Mutating a minibinder against hydroxyacylglutathione hydrolase

The target, hydroxyacylglutathione hydrolase: MSITVYQFPCLSDNYGYLVRDDATGLAACIDTPDAKVILGELDKLGWKLALILNTHWHADHAGGNEEIKAATGCEVVGPAEVERLSPVDRKVSGGDTVTLGETTFQVIESGGHTLQHVAFYSAPDHTAFVGDTLFALGCGRMFEGTAPQFWDSLQRLAALPDDTRVYCAHEYTASNARFALSVDPDPAVKARTDEIFDKRSRDEWTVPSTIGIEKATNPFLRAPVLRPGLAPHEAFAAIRTAKDNFKG

The starting design, a 69-residue minibinder: MVEVDGEDWEFIAYALGAGPPADKQRAADLLYDFMRSIGYEDLPPRDPSEITPEAFEEYEEVYHRYRRR

In silico complex, binder last:
Amino acid sequence: MSITVYQFPCLSDNYGYLVRDDATGLAACIDTPDAKVILGELDKLGWKLALILNTHWHADHAGGNEEIKAATGCEVVGPAEVERLSPVDRKVSGGDTVTLGETTFQVIESGGHTLQHVAFYSAPDHTAFVGDTLFALGCGRMFEGTAPQFWDSLQRLAALPDDTRVYCAHEYTASNARFALSVDPDPAVKARTDEIFDKRSRDEWTVPSTIGIEKATNPFLRAPVLRPGLAPHEAFAAIRTAKDNFKG
Amino acid sequence: MVEVDGEDWEFIAYALGAGPPADKQRAADLLYDFMRSIGYEDLPPRDPSEITPEAFEEYEEVYHRYRRR
């Protein structure tokens, strides 16, 4: 059995996601950046929303939860931290599973951006929804976690098969590419960033990416190569700090 | 021109809500500078404690509109 992923823009640079279990027709919404847009897309598609799956608690991810639940009757599933913003019907953490019809998502602990951030992974569908932990050529700001935690989270995602499609929450890739070029002379990075700038000049989406291309070119996953004198989590912290201070 | 990309906006939103006092002040200053740089007439206060959730929703709507153009 398979899923259909319907990706659409929300706000200025979020991606919304509706996912349908093709066997049953039941849908899930991965995060809720804009309730009205999401409800409109559900109406256009004729899909029945069974679940909201939240990656973390931030308002552009959980802020639409209550309005969507009121309109659809769906179940809200996410890490306990989501309750800082919205009621959660079922709390999950790394190692748990979530079932949408006949599709089962593995819940992967991916904290660092927030303490209890999770990703949702379907191995049969070669698909991961990674929220704000991993971006194309980037990673989230480290607001709540520690460098060892965030690095471990990135390694869990990097351990997924190379052909896994990475659906992250934001179109930040052009900005991420400018930083990547400033710290990484590898020709593969240059080649990828040229493609990214070309796509973005035409307003083309750069998401999904794949685990394989992220491992090859993402400066945060390559941090130990870029800072070889440091422990891997220290190298990651150094690159995250450099990005936080980057003016490009 | 004050450039505020999406990652910078996430900092502003997070810091004003949940950040320590120094981060709240940095966020308020960046928000003020951004709004001024785009010509917004109702500039936010520089004191972060004076930025209400309702006012922030308006600033956020303006930001997203500006970024989409």

The site was made mostly of target loops. They supplied an aromatic patch (W57, H58 and F143, beside E144), a polar pocket (D60, D132, H170 and Y172) and an edge at L11 and S12. The target's R141 formed a basic cluster with the helical R240 and K243. All structures and outcomes here were computed rather than measured, with each change in affinity reflecting how a structure predictor rated that mutant's interface.

The starting binder met the site mainly through helix 1, with E7 and D8 at the basic cluster, E10 in the polar pocket and Y14 on the aromatic patch. From helix 3, H64 and R68 reached the target's S12. Each mutant was made from, and compared with, the best binder up to that point, called the working design.

1. D5N, D8N and E10P together gave a far lower predicted affinity. Binder D5 had hydrogen-bonded to target S175, D8 had formed a salt bridge with target R141, and E10 had hydrogen-bonded to target H170 and Y172. The mutant could not be placed reliably. Proline lacks the backbone NH that a helix needs, and asparagine cannot keep a salt bridge, so there were several plausible causes. The starting sequence remained the working design.

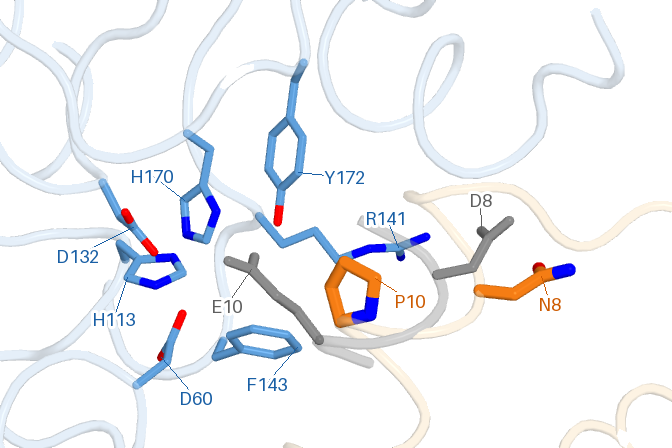
E10P and D8N laid onto the earlier design's pose near target D60, R141, H170 and Y172, with old side chains gray, new ones orange and target residues blue. Dashes in these pictures mark polar contacts in a single prediction; the text goes by what most predictions agree on, which may be fewer bonds.

2. R65E left predicted affinity about the same. Neither the arginine nor the glutamate at this helix 3 position made lasting contact with the target, which probably explains why even a charge reversal mattered so little. It was not kept.

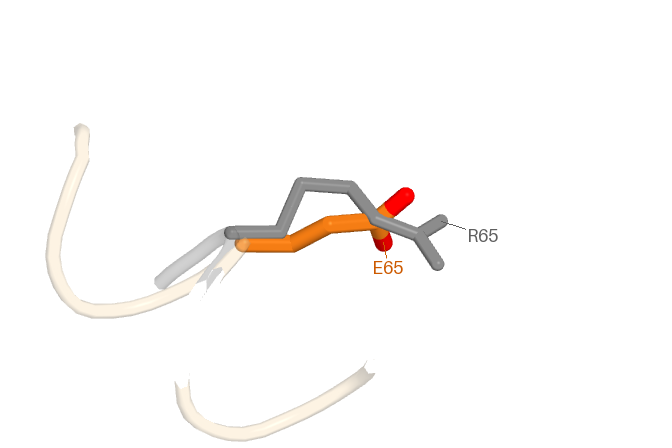
R65E, with no target residue close enough to draw.

3. With Y14R, predicted affinity was lower. The binder's tyrosine had rested against target W57, H58, F143 and E144, whereas the arginine mutant had no dependable binding mode. Arginine might look like a good partner for E144, but the rest of that patch is made of rings, which a flexible charged chain probably covered less well. Y14 stayed.

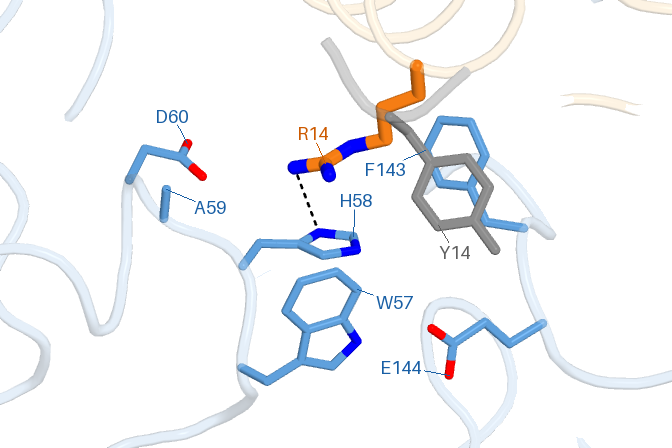
Y14R beside target W57, H58, F143 and E144.

4. E60A made no real difference to predicted affinity and was not carried forward. Binder E60, on helix 3, had no stable partner on the target, and the alanine found none either.

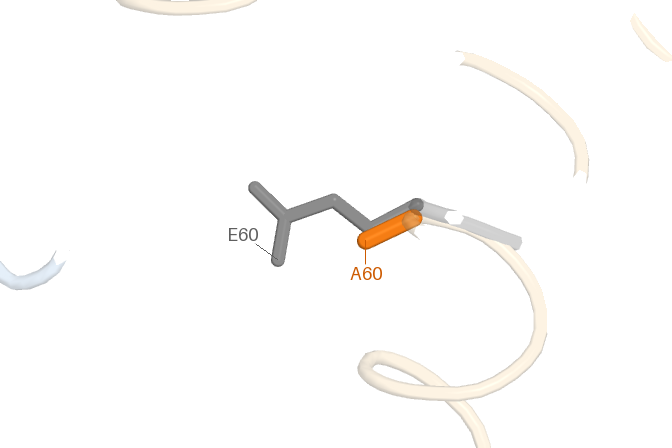
E60A on the binder, with no target residue within drawing range.

5. The combination of E10Q, P21A and E57R produced a higher predicted affinity and became the working design. Binder E10 had hydrogen-bonded to target H170 and Y172, but at the price of holding a negative charge near target D60 and D132. Glutamine has similar reach, carries no charge and can donate hydrogen bonds, and Q10 bonded to target D60 instead. Binder positions 21 (helix 2) and 57 (helix 3) made no regular contact before or after, and binder Y14 lost its packing against target H58. Relief of charge repulsion was the likeliest explanation, although E10Q was not tested alone.

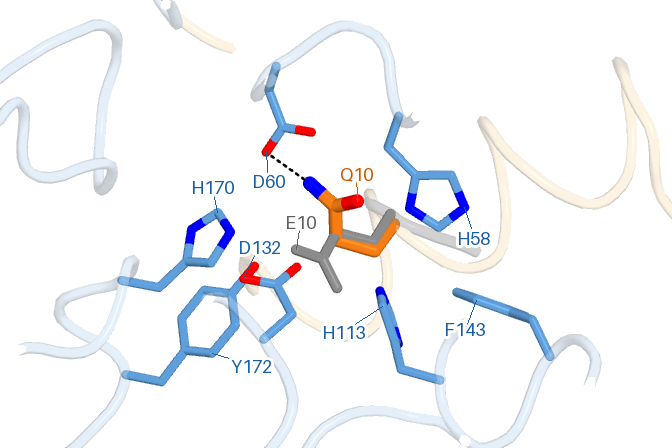
E10Q among target D60, D132, H170 and Y172.

6. F11H, Y14F and H64Q sent predicted affinity far lower. In the working design, F11 had lain against target R141, Y14 against target W57, F143 and E144, and H64 had both touched and hydrogen-bonded to target S12. No trustworthy pose emerged for the mutant, which was dropped. A more polar ring at 11, a missing hydroxyl at 14 and a missing ring at 64 could each have contributed.

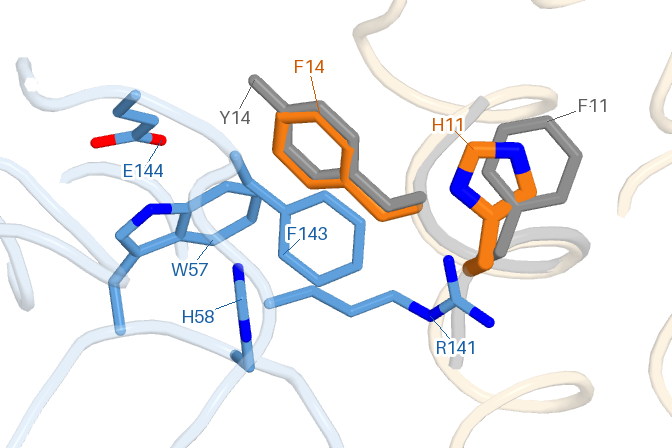
Y14F and F11H with target W57, H58, R141, F143 and E144.

7. For E7D, Y14F and R67K, predicted affinity was much lower, and the mutant was discarded. Binder E7 had formed salt bridges with target R141, R240 and K243, Y14 had sat on the aromatic patch, and R67 had only grazed target S12. The new pose was too uncertain to read. Aspartate keeps the charge but is one methylene shorter, so it may have fallen short of the basic cluster. However, this mutant shared Y14F with the previous one, so the lost hydroxyl was also a suspect.

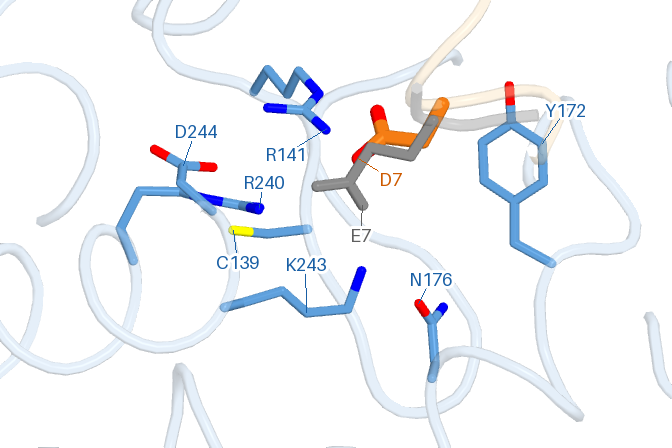
E7D near target R141, Y172, R240, K243 and D244.

8. Y14H on its own lowered predicted affinity. The histidine kept the packing against target F143 and E144 and added a hydrogen bond to target H58, but it lost the tyrosine's contact with target W57. Elsewhere, binder F11 gained contact with target F143, and binder H64 bonded to the backbone of target S12. These additions apparently did not make up for the smaller ring leaving W57, and the working design kept its tyrosine.

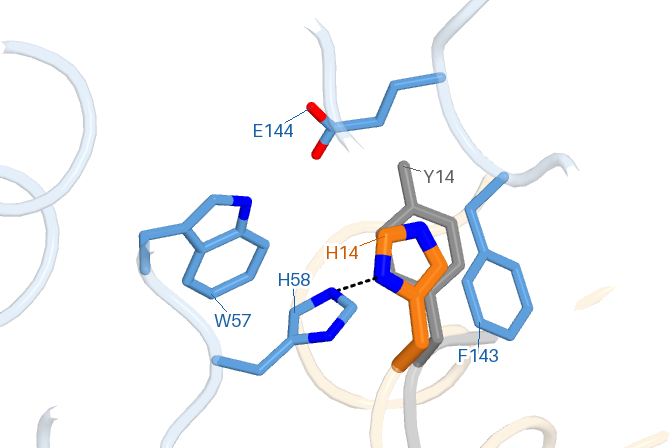
Y14H alongside target W57, H58, F143 and E144.

9. A mutant carrying G6Y, Y14V and R68I came out far lower in predicted affinity. The backbone of binder G6 had hydrogen-bonded to target Y172, Y14 had covered the aromatic patch, and R68 had leaned on target L11 and S12. With no reliable placement for the mutant, the reasons were guesswork. Tyrosine may have crowded a close backbone approach, while valine is short for that patch and a poor helix former. None of the mutations was kept.

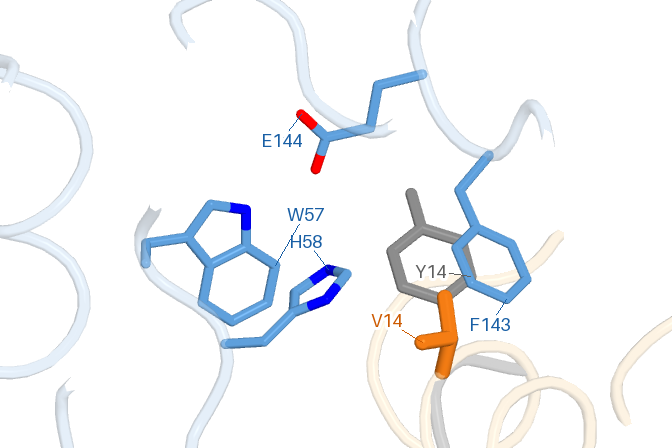
Y14V laid onto the earlier design's pose, with target W57, H58, F143 and E144.

10. When Y14H was combined with G17A and D23E, predicted affinity was higher, and all three entered the working design. H14 again hydrogen-bonded to target H58 and packed against target F143 and E144. Binder G17 had made no consistent contact, but A17, about a helical turn from H14, set its methyl group against target W57. Position 23, on helix 2, stayed out of the interface. Binder F11 moved from target R141 to F143, binder E7 gained packing against target Y172, and binder D5 lost its bond to target S175. Since Y14H alone had been unfavorable, its companions made the difference. Most plausibly, alanine restored contact with W57 and also steadied the helix better than glycine.

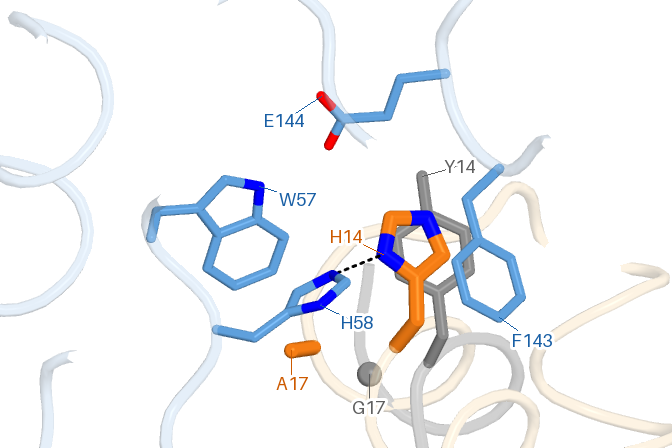
Y14H and G17A with target W57, H58, F143 and E144.

11. E7W, D8E and A18W lowered predicted affinity sharply and were rejected. Binder E7 had been salt-bridged to target R240 and K243 while lying against R141 and Y172. D8 had paired with target R141, and A18, in the loop after helix 1, had touched target W57. The mutant's position on the target was unresolved. Tryptophan at 7 removed the charge that matched the basic cluster, and either new indole may have been too bulky.

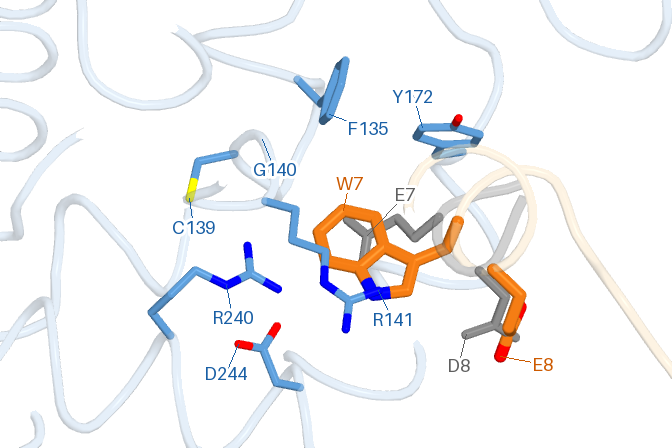
E7W and D8E near target R141, Y172, R240 and D244.

12. R68Y resulted in lower predicted affinity. The binder's arginine had hydrogen-bonded to the backbone of target L11 and packed against S12, whereas tyrosine merely brushed those residues. A long, flexible hydrogen-bond donor seemed to suit this loop better than a rigid ring, and R68 was retained.

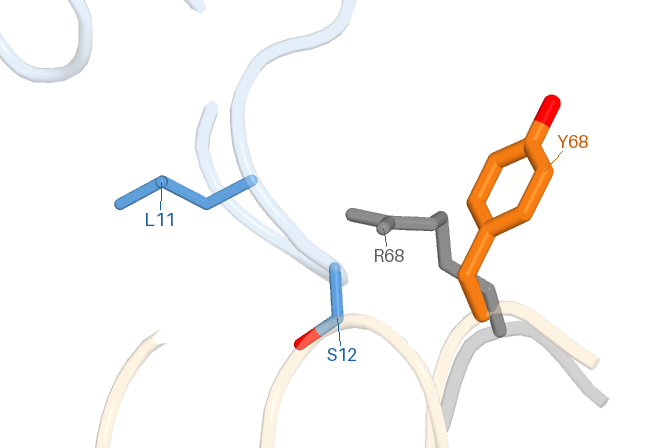
R68Y next to target L11 and S12.

13. After A22D, predicted affinity was essentially unchanged. This helix 2 position had no persistent target contact with either side chain. The salt bridge from binder D8 to target R141 disappeared without evident cost, suggesting that it contributed little at this stage. The working design kept A22.

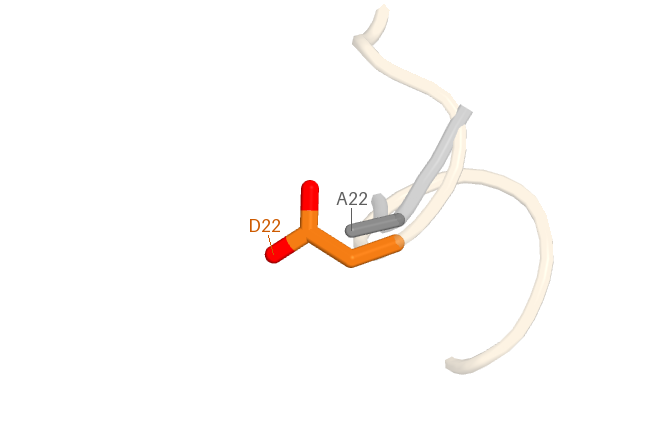
A22D, with no target residue near enough to show.

14. F11L, H64Y and R68K led to a far lower predicted affinity and were not adopted. The binder's new leucine still touched target F143. Y64 still packed against target L11 and S12, but without the histidine's hydrogen bonds to the serine's side chain and backbone, and K68 lost the arginine's hold on that loop altogether. On helix 1, the bond from G6 to target Y172 and the salt bridge from E7 to target R240 also vanished. Packing alone apparently could not replace these polar contacts, though the loss could not be assigned to one mutation.

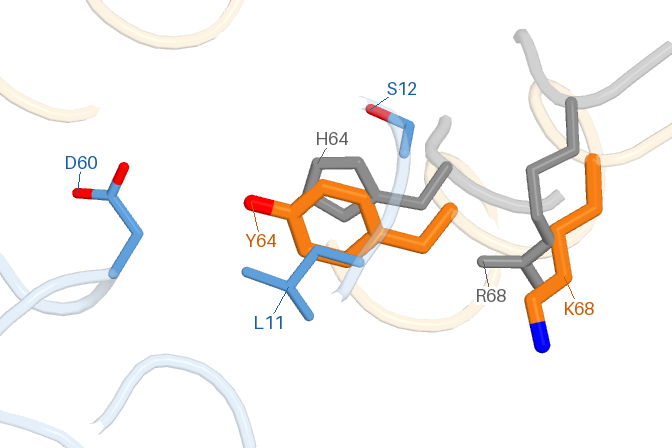
H64Y and R68K with target L11, S12 and D60.

15. With Q10M, A17R and R67F, predicted affinity fell far below that of the working design, which stayed as it was. Binder Q10 had hydrogen-bonded to target D60 and rested on F143, A17 had fitted against target W57, and R67 had made only glancing contact with target S12. The prediction offered no credible pose. Methionine cannot reproduce the amide's hydrogen bond, and arginine may have been too large for the alanine's place.

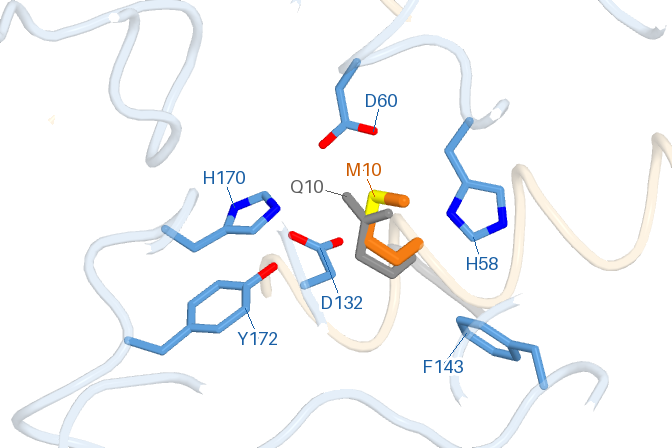
Q10M among target H58, D60, D132, F143, H170 and Y172.

16. E60A, retried on the current working design, gave a higher predicted affinity and was kept. Binder position 60 again had no sustained target contact in either form, and the only change noted elsewhere was loss of the salt bridge from binder D8 to target R141. The contacts did not explain the gain. The same mutation had been neutral in mutant 4, so its effect may have depended on the surrounding sequence.

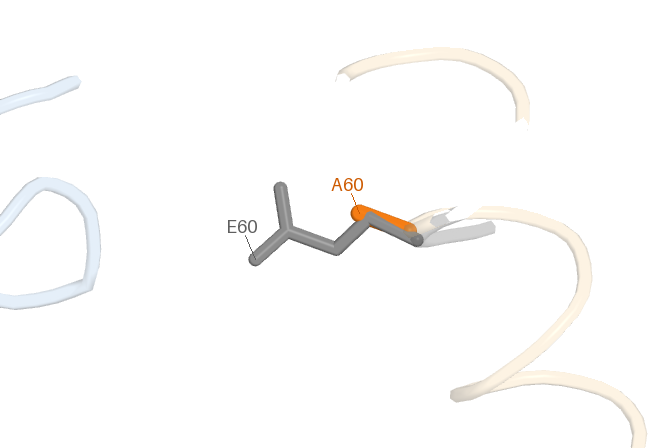
E60A on the binder, with no target residue close enough to appear.

Mutant 16 was the best design overall. It carried E10Q, Y14H, G17A, P21A, D23E, E57R and E60A, and its predicted affinity was far higher than the starting design's, with a confidently modelled interface.

The final sequence: MVEVDGEDWQFIAHALAAGPAAEKQRAADLLYDFMRSIGYEDLPPRDPSEITPEAFREYAEVYHRYRRR

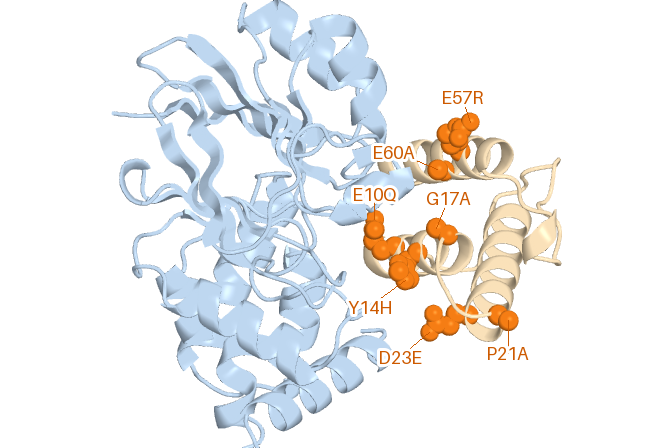
The whole final complex, with the target pale blue, the binder pale orange and side chains that differ from the start as orange spheres.

Overall, the predictions favored a binder whose first helix matched each part of the site in turn. That meant glycine at 6, with its backbone bonded to target Y172, and glutamate at 7, reaching target R240 and K243. At 10, they favored a neutral hydrogen-bond donor, glutamine, beside the target's acidic D60 and D132. On the aromatic patch, binder F11 met target F143, binder H14 bonded to target H58, and small alanines at 17 and 18 covered target W57. Histidine at 14 was favored over tyrosine only in the mutant that also brought A17 and E23. On helix 3, the preference was for H64 and R68, which could hydrogen-bond to the target's L11 and S12 loop as well as pack against it.

The clearest things to avoid, because they lowered predicted affinity by themselves, were arginine or an unaccompanied histidine at 14 and tyrosine at 68. Combined mutants argued less directly against proline within helix 1, bulky residues at 6, 17 or 18, a shorter or uncharged residue at 7, an acidic or nonpolar one at 10, and giving up the hydrogen bonds at 64 and 68.